# Designing a helical binder for TraO

The site on the conjugative transposon protein TraO from Flavobacteriales is a broad face of β-strands, rich in aromatic, aliphatic and glycine residues and bordered by polar groups. A 66-residue, three-helix minibinder has to cover this uneven, oily surface while accommodating the hydrogen-bonding groups and charges around it. All structures and binding effects here are computed predictions, not laboratory measurements.

Target sequence: MGSKIFAQQMIPKQIGIEFTYSVFPKSPEKQNYMFSTGLVSYSKNGNYFFGLTEFSRKYYKYTSCDIPIDTFLLNGGYSFYLWGDFMRNVNLNLGIGGLVGYEQVNRGNELLYDGSMLTATDNFIYGANGKLSIESYLTEHLVFLVNGQLRFLKNSQMANFHSLLGVGIRYNF

Starting binder: MLIALFIAAFFSDDGGEEVAAKLVKEIIKTIKERSDDDDPEAQAILEFLEDFLEELEEEMEEEEEQ

Structure prediction before any mutation:
Amino acid sequence: MGSKIFAQQMIPKQIGIEFTYSVFPKSPEKQNYMFSTGLVSYSKNGNYFFGLTEFSRKYYKYTSCDIPIDTFLLNGGYSFYLWGDFMRNVNLNLGIGGLVGYEQVNRGNELLYDGSMLTATDNFIYGANGKLSIESYLTEHLVFLVNGQLRFLKNSQMANFHSLLGVGIRYNF
Amino acid sequence: MLIALFIAAFFSDDGGEEVAAKLVKEIIKTIKERSDDDDPEAQAILEFLEDFLEELEEEMEEEEEQ
Repeated sequence: MGSKIFAQQMIPKQIGIEFTYSVFPKSPEKQNYMFSTGLVSYSKNGNYFFGLTEFSRKYYKYTSCDIPIDTFLLNGGYSFYLWGDFMRNVNLNLGIGGLVGYEQVNRGNELLYDGSMLTATDNFIYGANGKLSIESYLTEHLVFLVNGQLRFLKNSQMANFHSLLGVGIRYNF
Repeated sequence: MLIALFIAAFFSDDGGEEVAAKLVKEIIKTIKERSDDDDPEAQAILEFLEDFLEELEEEMEEEEEQ
């Protein structure tokens, strides 16, 4: 559907903008986090497409210092409505998606604070994720969400498998 | 059982390929039960998941042979 006519009834492709902040519960250091923002497009029965940009920072211990690994990802996929109450104010969704991006070790520096050299380098990463989200409408347009997310990443200097717990908001236009 | 598997994988110490494979199988089952055969979005996701599951199972076989 490429265009709208104002005399038409409500358009089925509602658009929302989403912002989330997530932590890594298995690596609970206060400096580890992920921020995500992007768009959703509702399809049918509470299902929606999503396209998100994500930034995360996670510190790894290396010898006597902590080394930050920054990750820049695009996450695109589809979310399935699983369950909701009678008023559809609180809903449960399952999102399935793909991830592509890159990671940056020690902010691109190969030289550590003590003068040693890192052997790891920046690289392209890719993978898949699953998200289980509880989504509560605060108003007709504003949604508060809490999600648990599992990610499987390939070609990463970090572990292949990640768990994240996040909270966020979505504004539906 | 999808929610229980998701939670178990979420808190697993070694969220290994075996736990991931079990979870992916349950996700595929859930999507098939909730979607019509002619739902193009669901079919695309199922194809993606089946390919992903196949890759996981292939990696698990290689590790056992070593």

Each candidate is built on the reference, the best design so far, and compared with it. The starting binder is the first reference.

## 1. Binder position 9

Let's talk about Ala9→Arg. It is predicted to hurt binding. Alanine only grazes the target, whereas arginine rests against target Leu150 and Phe161. The binder shifts, however, and its Phe6 and Phe48 lose contact with target Gly130 and Gly97, respectively. The long side chain appears to gain local contact at the cost of the wider fit, and it is dropped.

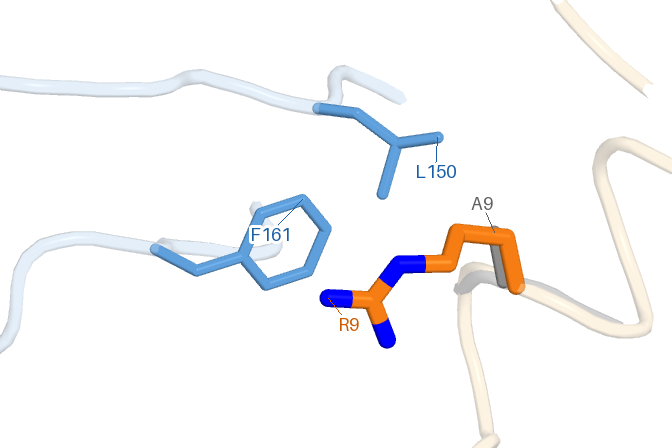
Ala9→Arg beside target Leu150 and Phe161, with the old side chain gray, the new one orange and target residues blue. Each close-up shows one of several predicted models, with close polar atoms joined by dashes; the text goes by what most predictions agree on, which may be fewer bonds.

## 2. Binder positions 34, 35, 39 and 49

Arg34→Ile, Ser35→Trp, Asp39→Trp and Leu49→Arg together give a large predicted regression. No reliable complex emerges, so only the old contacts can guide us. The set removes Arg34's hydrogen bond to the target's Leu82 backbone and Asp39's salt bridge to target Lys44. It also puts a charge where Leu49 meets target Ile96. Any of these could contribute, and none is kept.

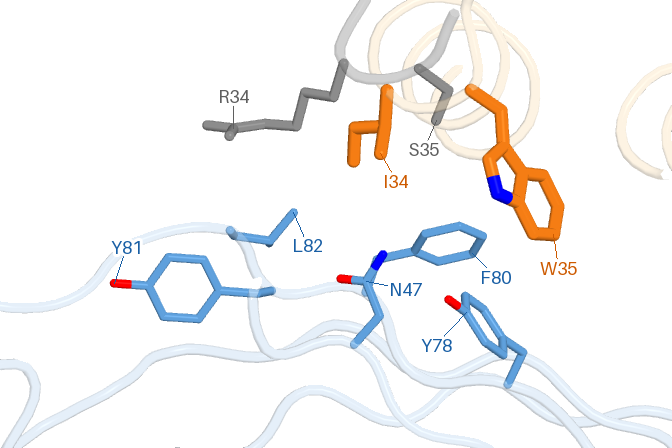
Arg34→Ile and Ser35→Trp with target Asn47, Tyr78, Phe80, Tyr81 and Leu82.

## 3. Binder positions 11, 13, 35 and 45

In silico, Phe11→Asn, Asp13→Gly, Ser35→Tyr and Ile45→Ser should raise affinity. Tyr35 lies against target Phe80, which serine hardly reaches, and hydrogen-bonds to target Asn47. Its ring and hydroxyl suit this boundary between oily and polar surface.

Asn11 makes a backbone hydrogen bond to target Lys26, taking over from binder Phe10 and Ser12, while Gly13 only brushes the target. Ser45 retains target Phe80 but gives up isoleucine's contacts with Tyr78 and Ile96. Credit cannot be divided among the four, and all enter the new reference.

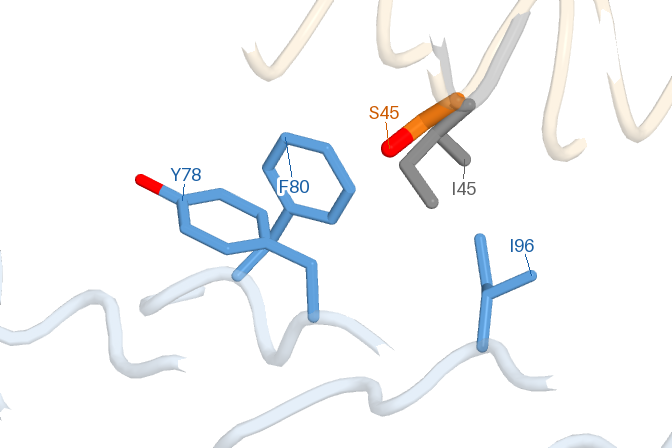
Ile45→Ser with target Tyr78, Phe80 and Ile96.

## 4. Binder position 41

Let's talk about Glu41→Pro. It leaves predicted binding about the same. Proline keeps the contacts with target Phe49 and Tyr78 but forfeits a salt bridge to target Lys44, while binder Ala42 settles against target Phe80. The salt bridge seems dispensable, or else the added packing offsets it. The reference stands.

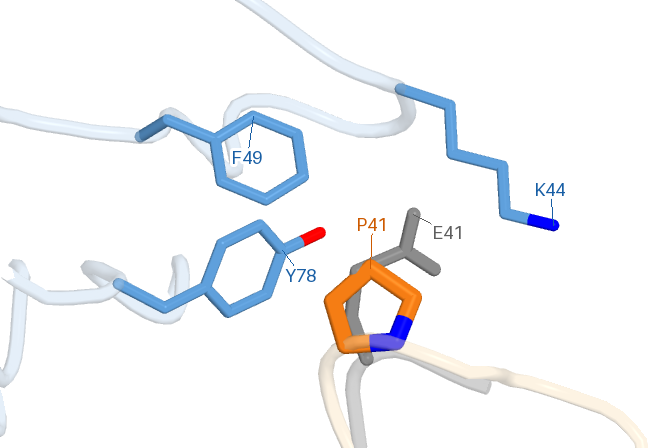
Glu41→Pro with target Lys44, Phe49 and Tyr78.

## 5. Binder positions 11, 12, 14 and 22

Asn11→Leu, Ser12→Ala, Asp14→Glu and Lys22→Glu bring no real predicted change. Leu11 keeps the hydrogen bond to target Lys26, as befits a bond made by the backbone. Glu14 sits more closely against target Ala159, position 12 remains marginal, and position 22 stays clear of the target. These peripheral changes seem tolerated but are not adopted.

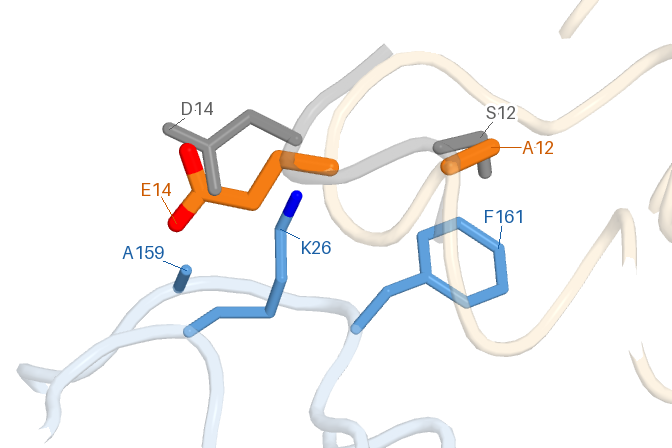
Asp14→Glu and Ser12→Ala with target Lys26, Ala159 and Phe161.

## 6. Binder positions 41, 55 and 64

In silico, Glu41→Pro, Glu55→Ile and Glu64→Ala should strengthen binding. Pro41 behaves as before. Where Glu55 merely skims target Lys154, isoleucine offers a nonpolar surface to target Phe152. Ala64 has no steady contact, and elsewhere binder Glu17 reaches target Phe161.

Because proline alone is neutral, the gain probably involves the other replacements. Ile55 is a plausible contributor but is not isolated. All three are carried forward.

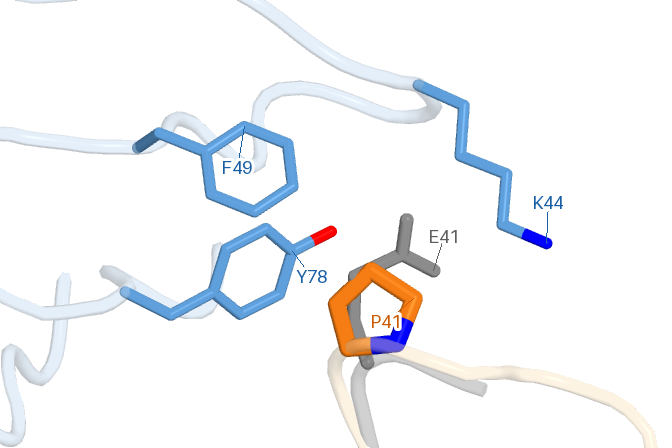
Glu41→Pro with target Lys44, Phe49 and Tyr78.

## 7. Binder positions 6, 13, 31 and 56

Let's talk about Phe6→Ile, Gly13→Arg, Ile31→Tyr and Leu56→Trp. They are predicted to hurt binding badly, leaving no trustworthy pose. In the reference, Phe6 spreads across target Gly130 to Leu132 and Gly148 to Leu150. Glycines leave hollows in a sheet, which a flat ring may fill better than isoleucine. The other replacements all add bulk near the target, so crowding is also possible. The set is discarded.

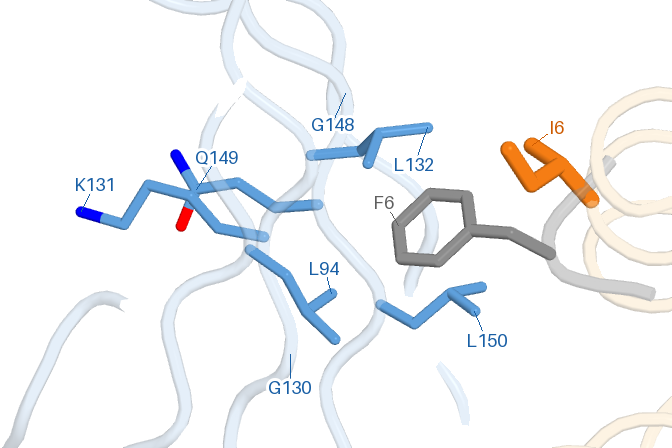
Phe6→Ile laid onto the reference pose, with target Leu94, Gly130 to Leu132 and Gly148 to Leu150.

## 8. Binder positions 2, 10, 34 and 59

Leu2→Met, Phe10→Lys, Arg34→Met and Glu59→Thr produce a steep predicted decline, with no dependable placement on the target. Lysine brings a charge to where Phe10 covers target Pro25, Gly148, Leu150 and their neighbors, and burying it would probably be costly. Met34 also lacks arginine's side-chain donors for the target's Tyr81 and Leu82 backbone, and Thr59 cannot form a salt bridge with target Lys154. The reference is unchanged.

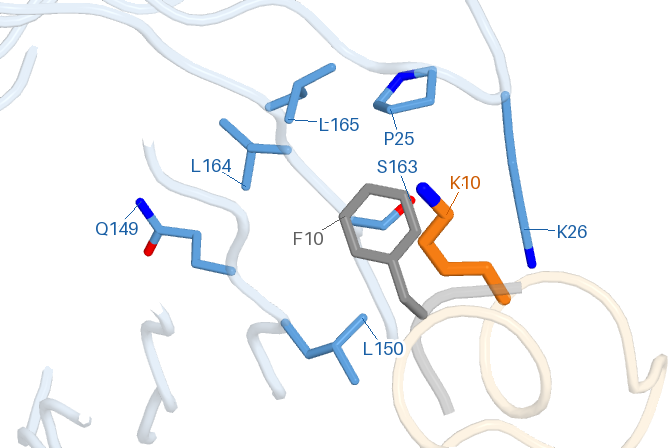
Phe10→Lys with target Pro25, Lys26, Gln149, Leu150 and Ser163 to Leu165.

## 9. Binder positions 27, 35 and 56

In silico, Ile27→Met, Tyr35→Trp and Leu56→Gln should lower affinity. Met27 preserves the contacts with target Leu94 and Ile96. Trp35 keeps target Phe80 and adds Tyr81, but loses the hydrogen bond to Asn47. The polar Gln56 holds target Phe152 and lets go of Phe161. Either loss could explain the decline, and the candidate is set aside.

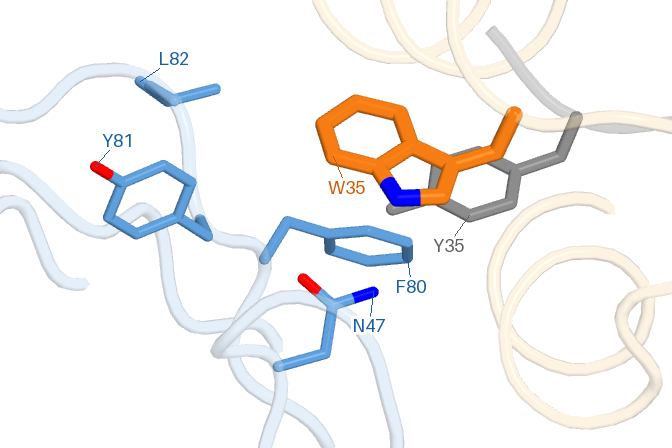
Tyr35→Trp with target Asn47, Phe80, Tyr81 and Leu82.

## 10. Binder positions 2, 10, 11 and 59

Let's talk about Leu2→Gln, Phe10→Leu, Asn11→His and Glu59→Arg. Predicted binding falls sharply, and the complex is too uncertain to interpret. Gln2 puts a polar group by target Leu82, Leu10 has less reach than phenylalanine, and Arg59 would confront target Lys154 with a like charge. The cause cannot be singled out, and nothing is retained.

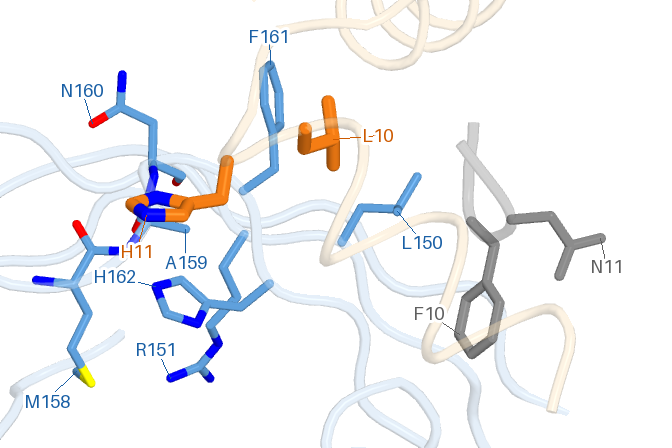
Phe10→Leu and Asn11→His laid onto the reference pose, with target Leu150, Arg151 and Met158 to His162.

## 11. Binder positions 12, 14, 39 and 49

Ser12→Val, Asp14→Met, Asp39→Glu and Leu49→Thr mark a major predicted regression, without a credible pose. Methionine cannot reproduce the hydrogen bond that Asp14 now makes to the target's Asn160 backbone. Thr49 offers less nonpolar surface to target Ile96, and Glu39 keeps its charge but may reach target Lys44 differently. These possibilities remain unresolved, and the reference stays.

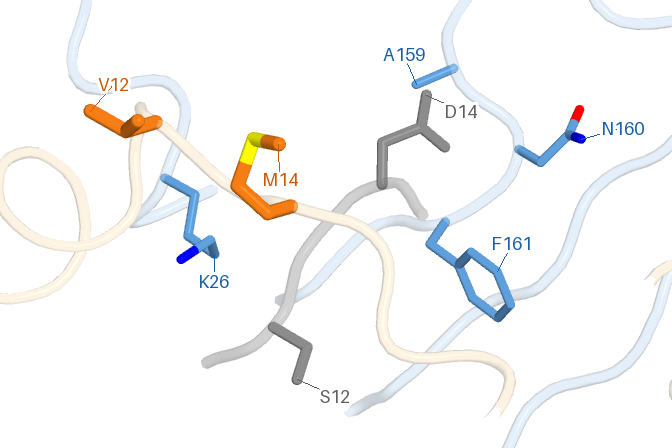
Asp14→Met and Ser12→Val laid onto the reference pose, with target Lys26, Ala159, Asn160 and Phe161.

## 12. Binder positions 6, 12, 34 and 35

In silico, Phe6→Tyr, Ser12→Glu, Arg34→Tyr and Tyr35→Leu should greatly weaken binding. No convincing complex forms. Tyr6 keeps the ring but adds a hydroxyl that may not fit by target Gly130 and Leu132. The set also removes the side chains that hydrogen-bond to target Asn47 and the backbone of Tyr81 and Leu82, so position 6 cannot take the blame alone. None goes forward.

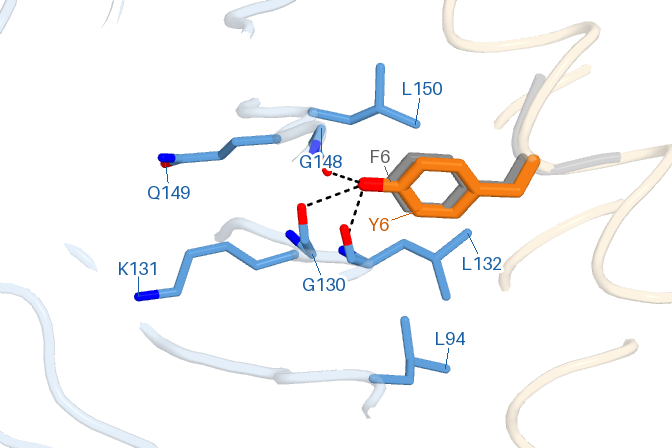
Phe6→Tyr with target Leu94, Gly130 to Leu132 and Gly148 to Leu150.

## 13. Binder position 14

Let's talk about Asp14→Tyr. It is expected to hurt binding. Tyrosine still touches target Ala159, but the hydrogen bond to the target's Asn160 backbone disappears, as does binder Glu59's contact with target Phe152. With glutamate tolerated earlier, this suggests that a carboxylate suits the target loop better than a bulky ring. Asp14 stays.

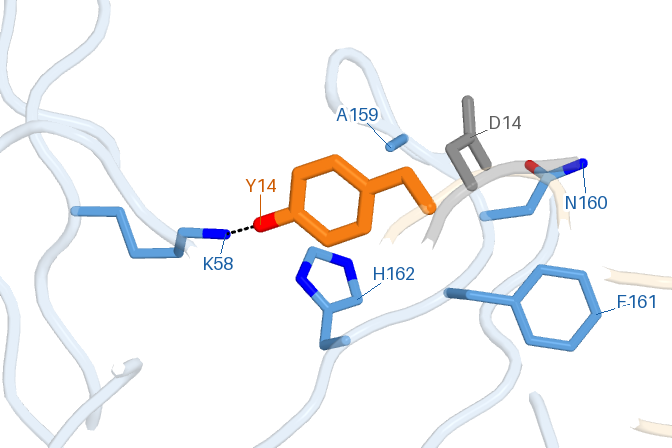
Asp14→Tyr with target Lys58 and Ala159 to His162.

## 14. Binder positions 10, 17, 20 and 45

Phe10→Tyr, Glu17→Lys, Ala20→Glu and Ser45→Thr come out roughly level with the reference in the prediction. Tyr10 gives up target Pro25 but gains Gln149 and a hydrogen bond to the Leu164 backbone. Positions 17 and 20 still touch target Phe161 despite their altered charges, and Thr45 reaches target Ile96. Losses elsewhere, including binder Leu56's contact with target Phe152, may cancel the gains. The reference is retained.

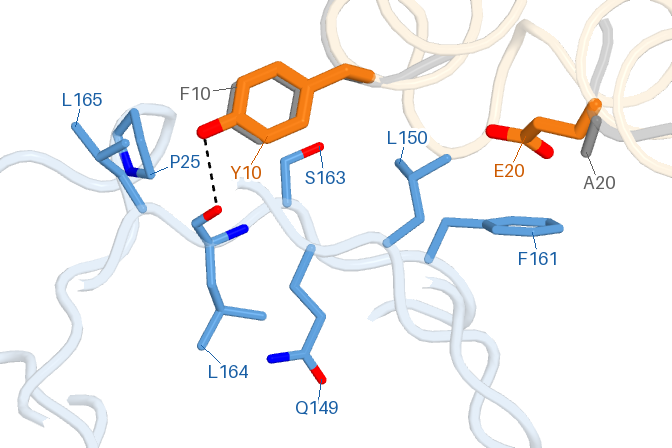
Phe10→Tyr and Ala20→Glu with target Pro25, Gln149, Leu150, Phe161 and Ser163 to Leu165.

## 15. Binder positions 3, 6, 17 and 39

In silico, Ile3→Thr, Phe6→Val, Glu17→Met and Asp39→Gly should cut affinity severely. The binder finds no well-defined pose. Thr3 and Val6 both shrink the nonpolar surface facing target Leu132, and Gly39 removes the charge paired with target Lys44. Poor filling of the sheet is a reasonable but unproven explanation. The set is dropped.

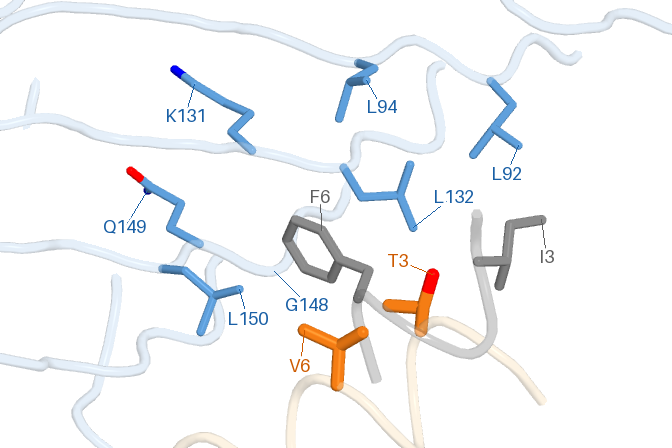
Phe6→Val and Ile3→Thr laid onto the reference pose, with target Leu92, Leu94, Lys131, Leu132 and Gly148 to Leu150.

## 16. Binder position 4

Let's talk about Ala4→Glu. It is predicted to help binding. Neither residue touches the target steadily, so the contacts do not explain the gain. Glutamate near a helix's amino terminus can stabilize it, though that is conjecture here. This candidate becomes the reference.

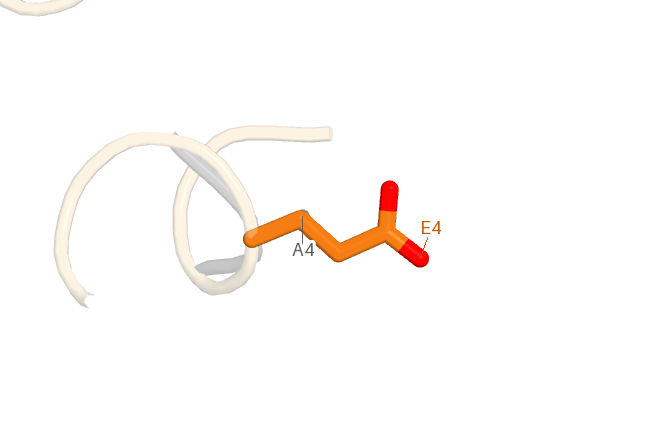
Ala4→Glu, with no target residue close enough to be drawn.

## 17. Binder positions 10, 34 and 52

Phe10→Met, Arg34→Lys and Phe52→Val make little predicted difference. Met10 keeps target Gly148 and the backbone hydrogen bond to Ser163, and reaches Leu165, so a ring is apparently not essential here. Lys34 loses the hydrogen bond to target Leu82, and Val52 largely withdraws from target Ala128 and Phe152. Binder Phe6, Ile55 and Leu56 pick up contacts with target Leu94, Phe152 and Phe161, respectively, which may compensate. The reference holds.

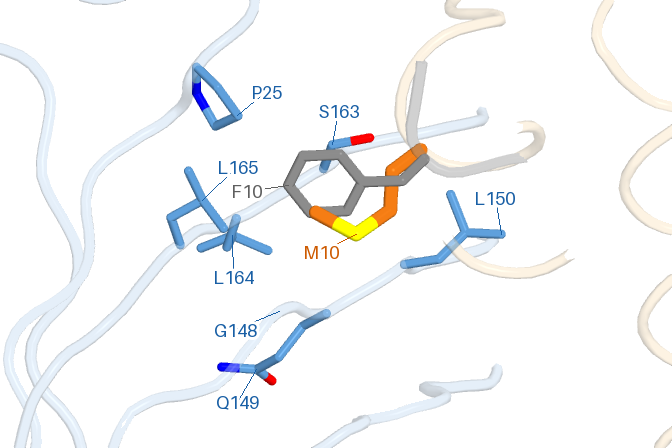
Phe10→Met with target Pro25, Gly148 to Leu150 and Ser163 to Leu165.

## 18. Binder position 56

In silico, Leu56→Ala should lower affinity. Leucine rests on target Phe152, which alanine no longer reaches. Binder Glu17 and Ala20 also lose target Phe161, and binder Phe48 loses target Gly98. Leucine therefore seems to support packing beyond its own contact, and it stays.

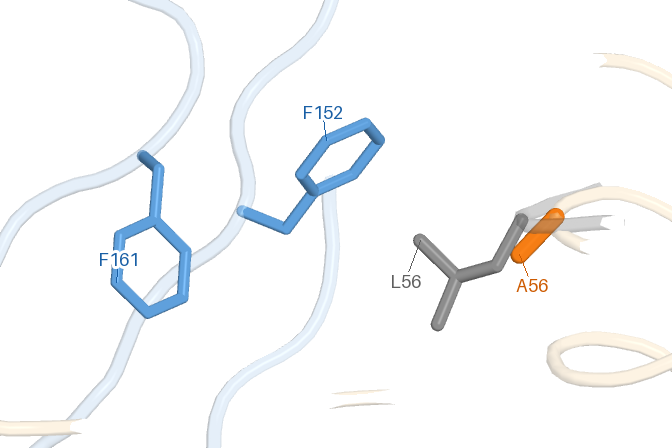
Leu56→Ala with target Phe152 and Phe161.

## The resulting design

The best design is candidate 16, predicted to bind far better than the starting binder and with a confidently modelled interface. It carries Ala4→Glu, Phe11→Asn, Asp13→Gly, Ser35→Tyr, Glu41→Pro, Ile45→Ser, Glu55→Ile and Glu64→Ala.

Final binder: MLIELFIAAFNSGDGGEEVAAKLVKEIIKTIKERYDDDDPPAQASLEFLEDFLEILEEEMEEEAEQ

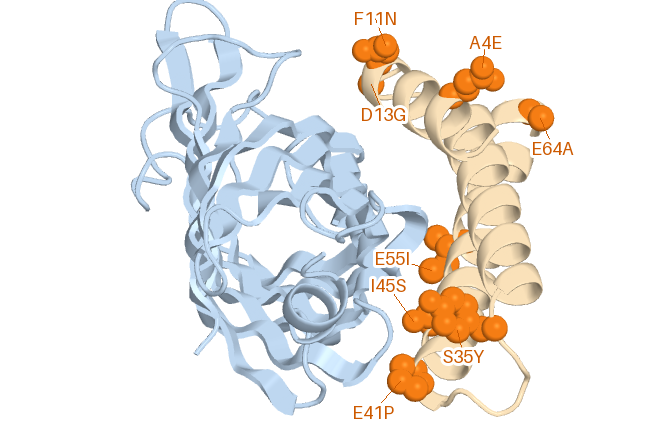
The final complex, with the target pale blue, the binder pale orange and side chains that differ from the start shown as orange spheres.

## What TraO wants from a binder

The predictions favor a nonpolar center. Binder Phe6 and Phe48 cover the glycine-rich strands, Ile27 and Leu49 meet target Ile96, and Ile31 meets target Phe80. Position 10 appears to need a long or aromatic, uncharged side chain, with phenylalanine, tyrosine and methionine all accommodated. Position 56 favors leucine beside target Phe152, while a small residue suffices at 45.

At the edges, the favored design pairs binder Tyr35 with target Asn47 and Phe80, and Asp14 with the target's Asn160 backbone. Arg34 bonds to the target's Leu82 backbone, although lysine is tolerated in one combination. Asp39 and Glu59 face target Lys44 and Lys154.

The clearest things to avoid, each predicted to weaken binding on its own, are arginine at binder position 9, tyrosine at 14 and alanine at 56. Every candidate that alters Phe6, Asp39, Leu49 or Glu59 fares far worse in the models, but always alongside other replacements, so those positions are best preserved until they are examined singly.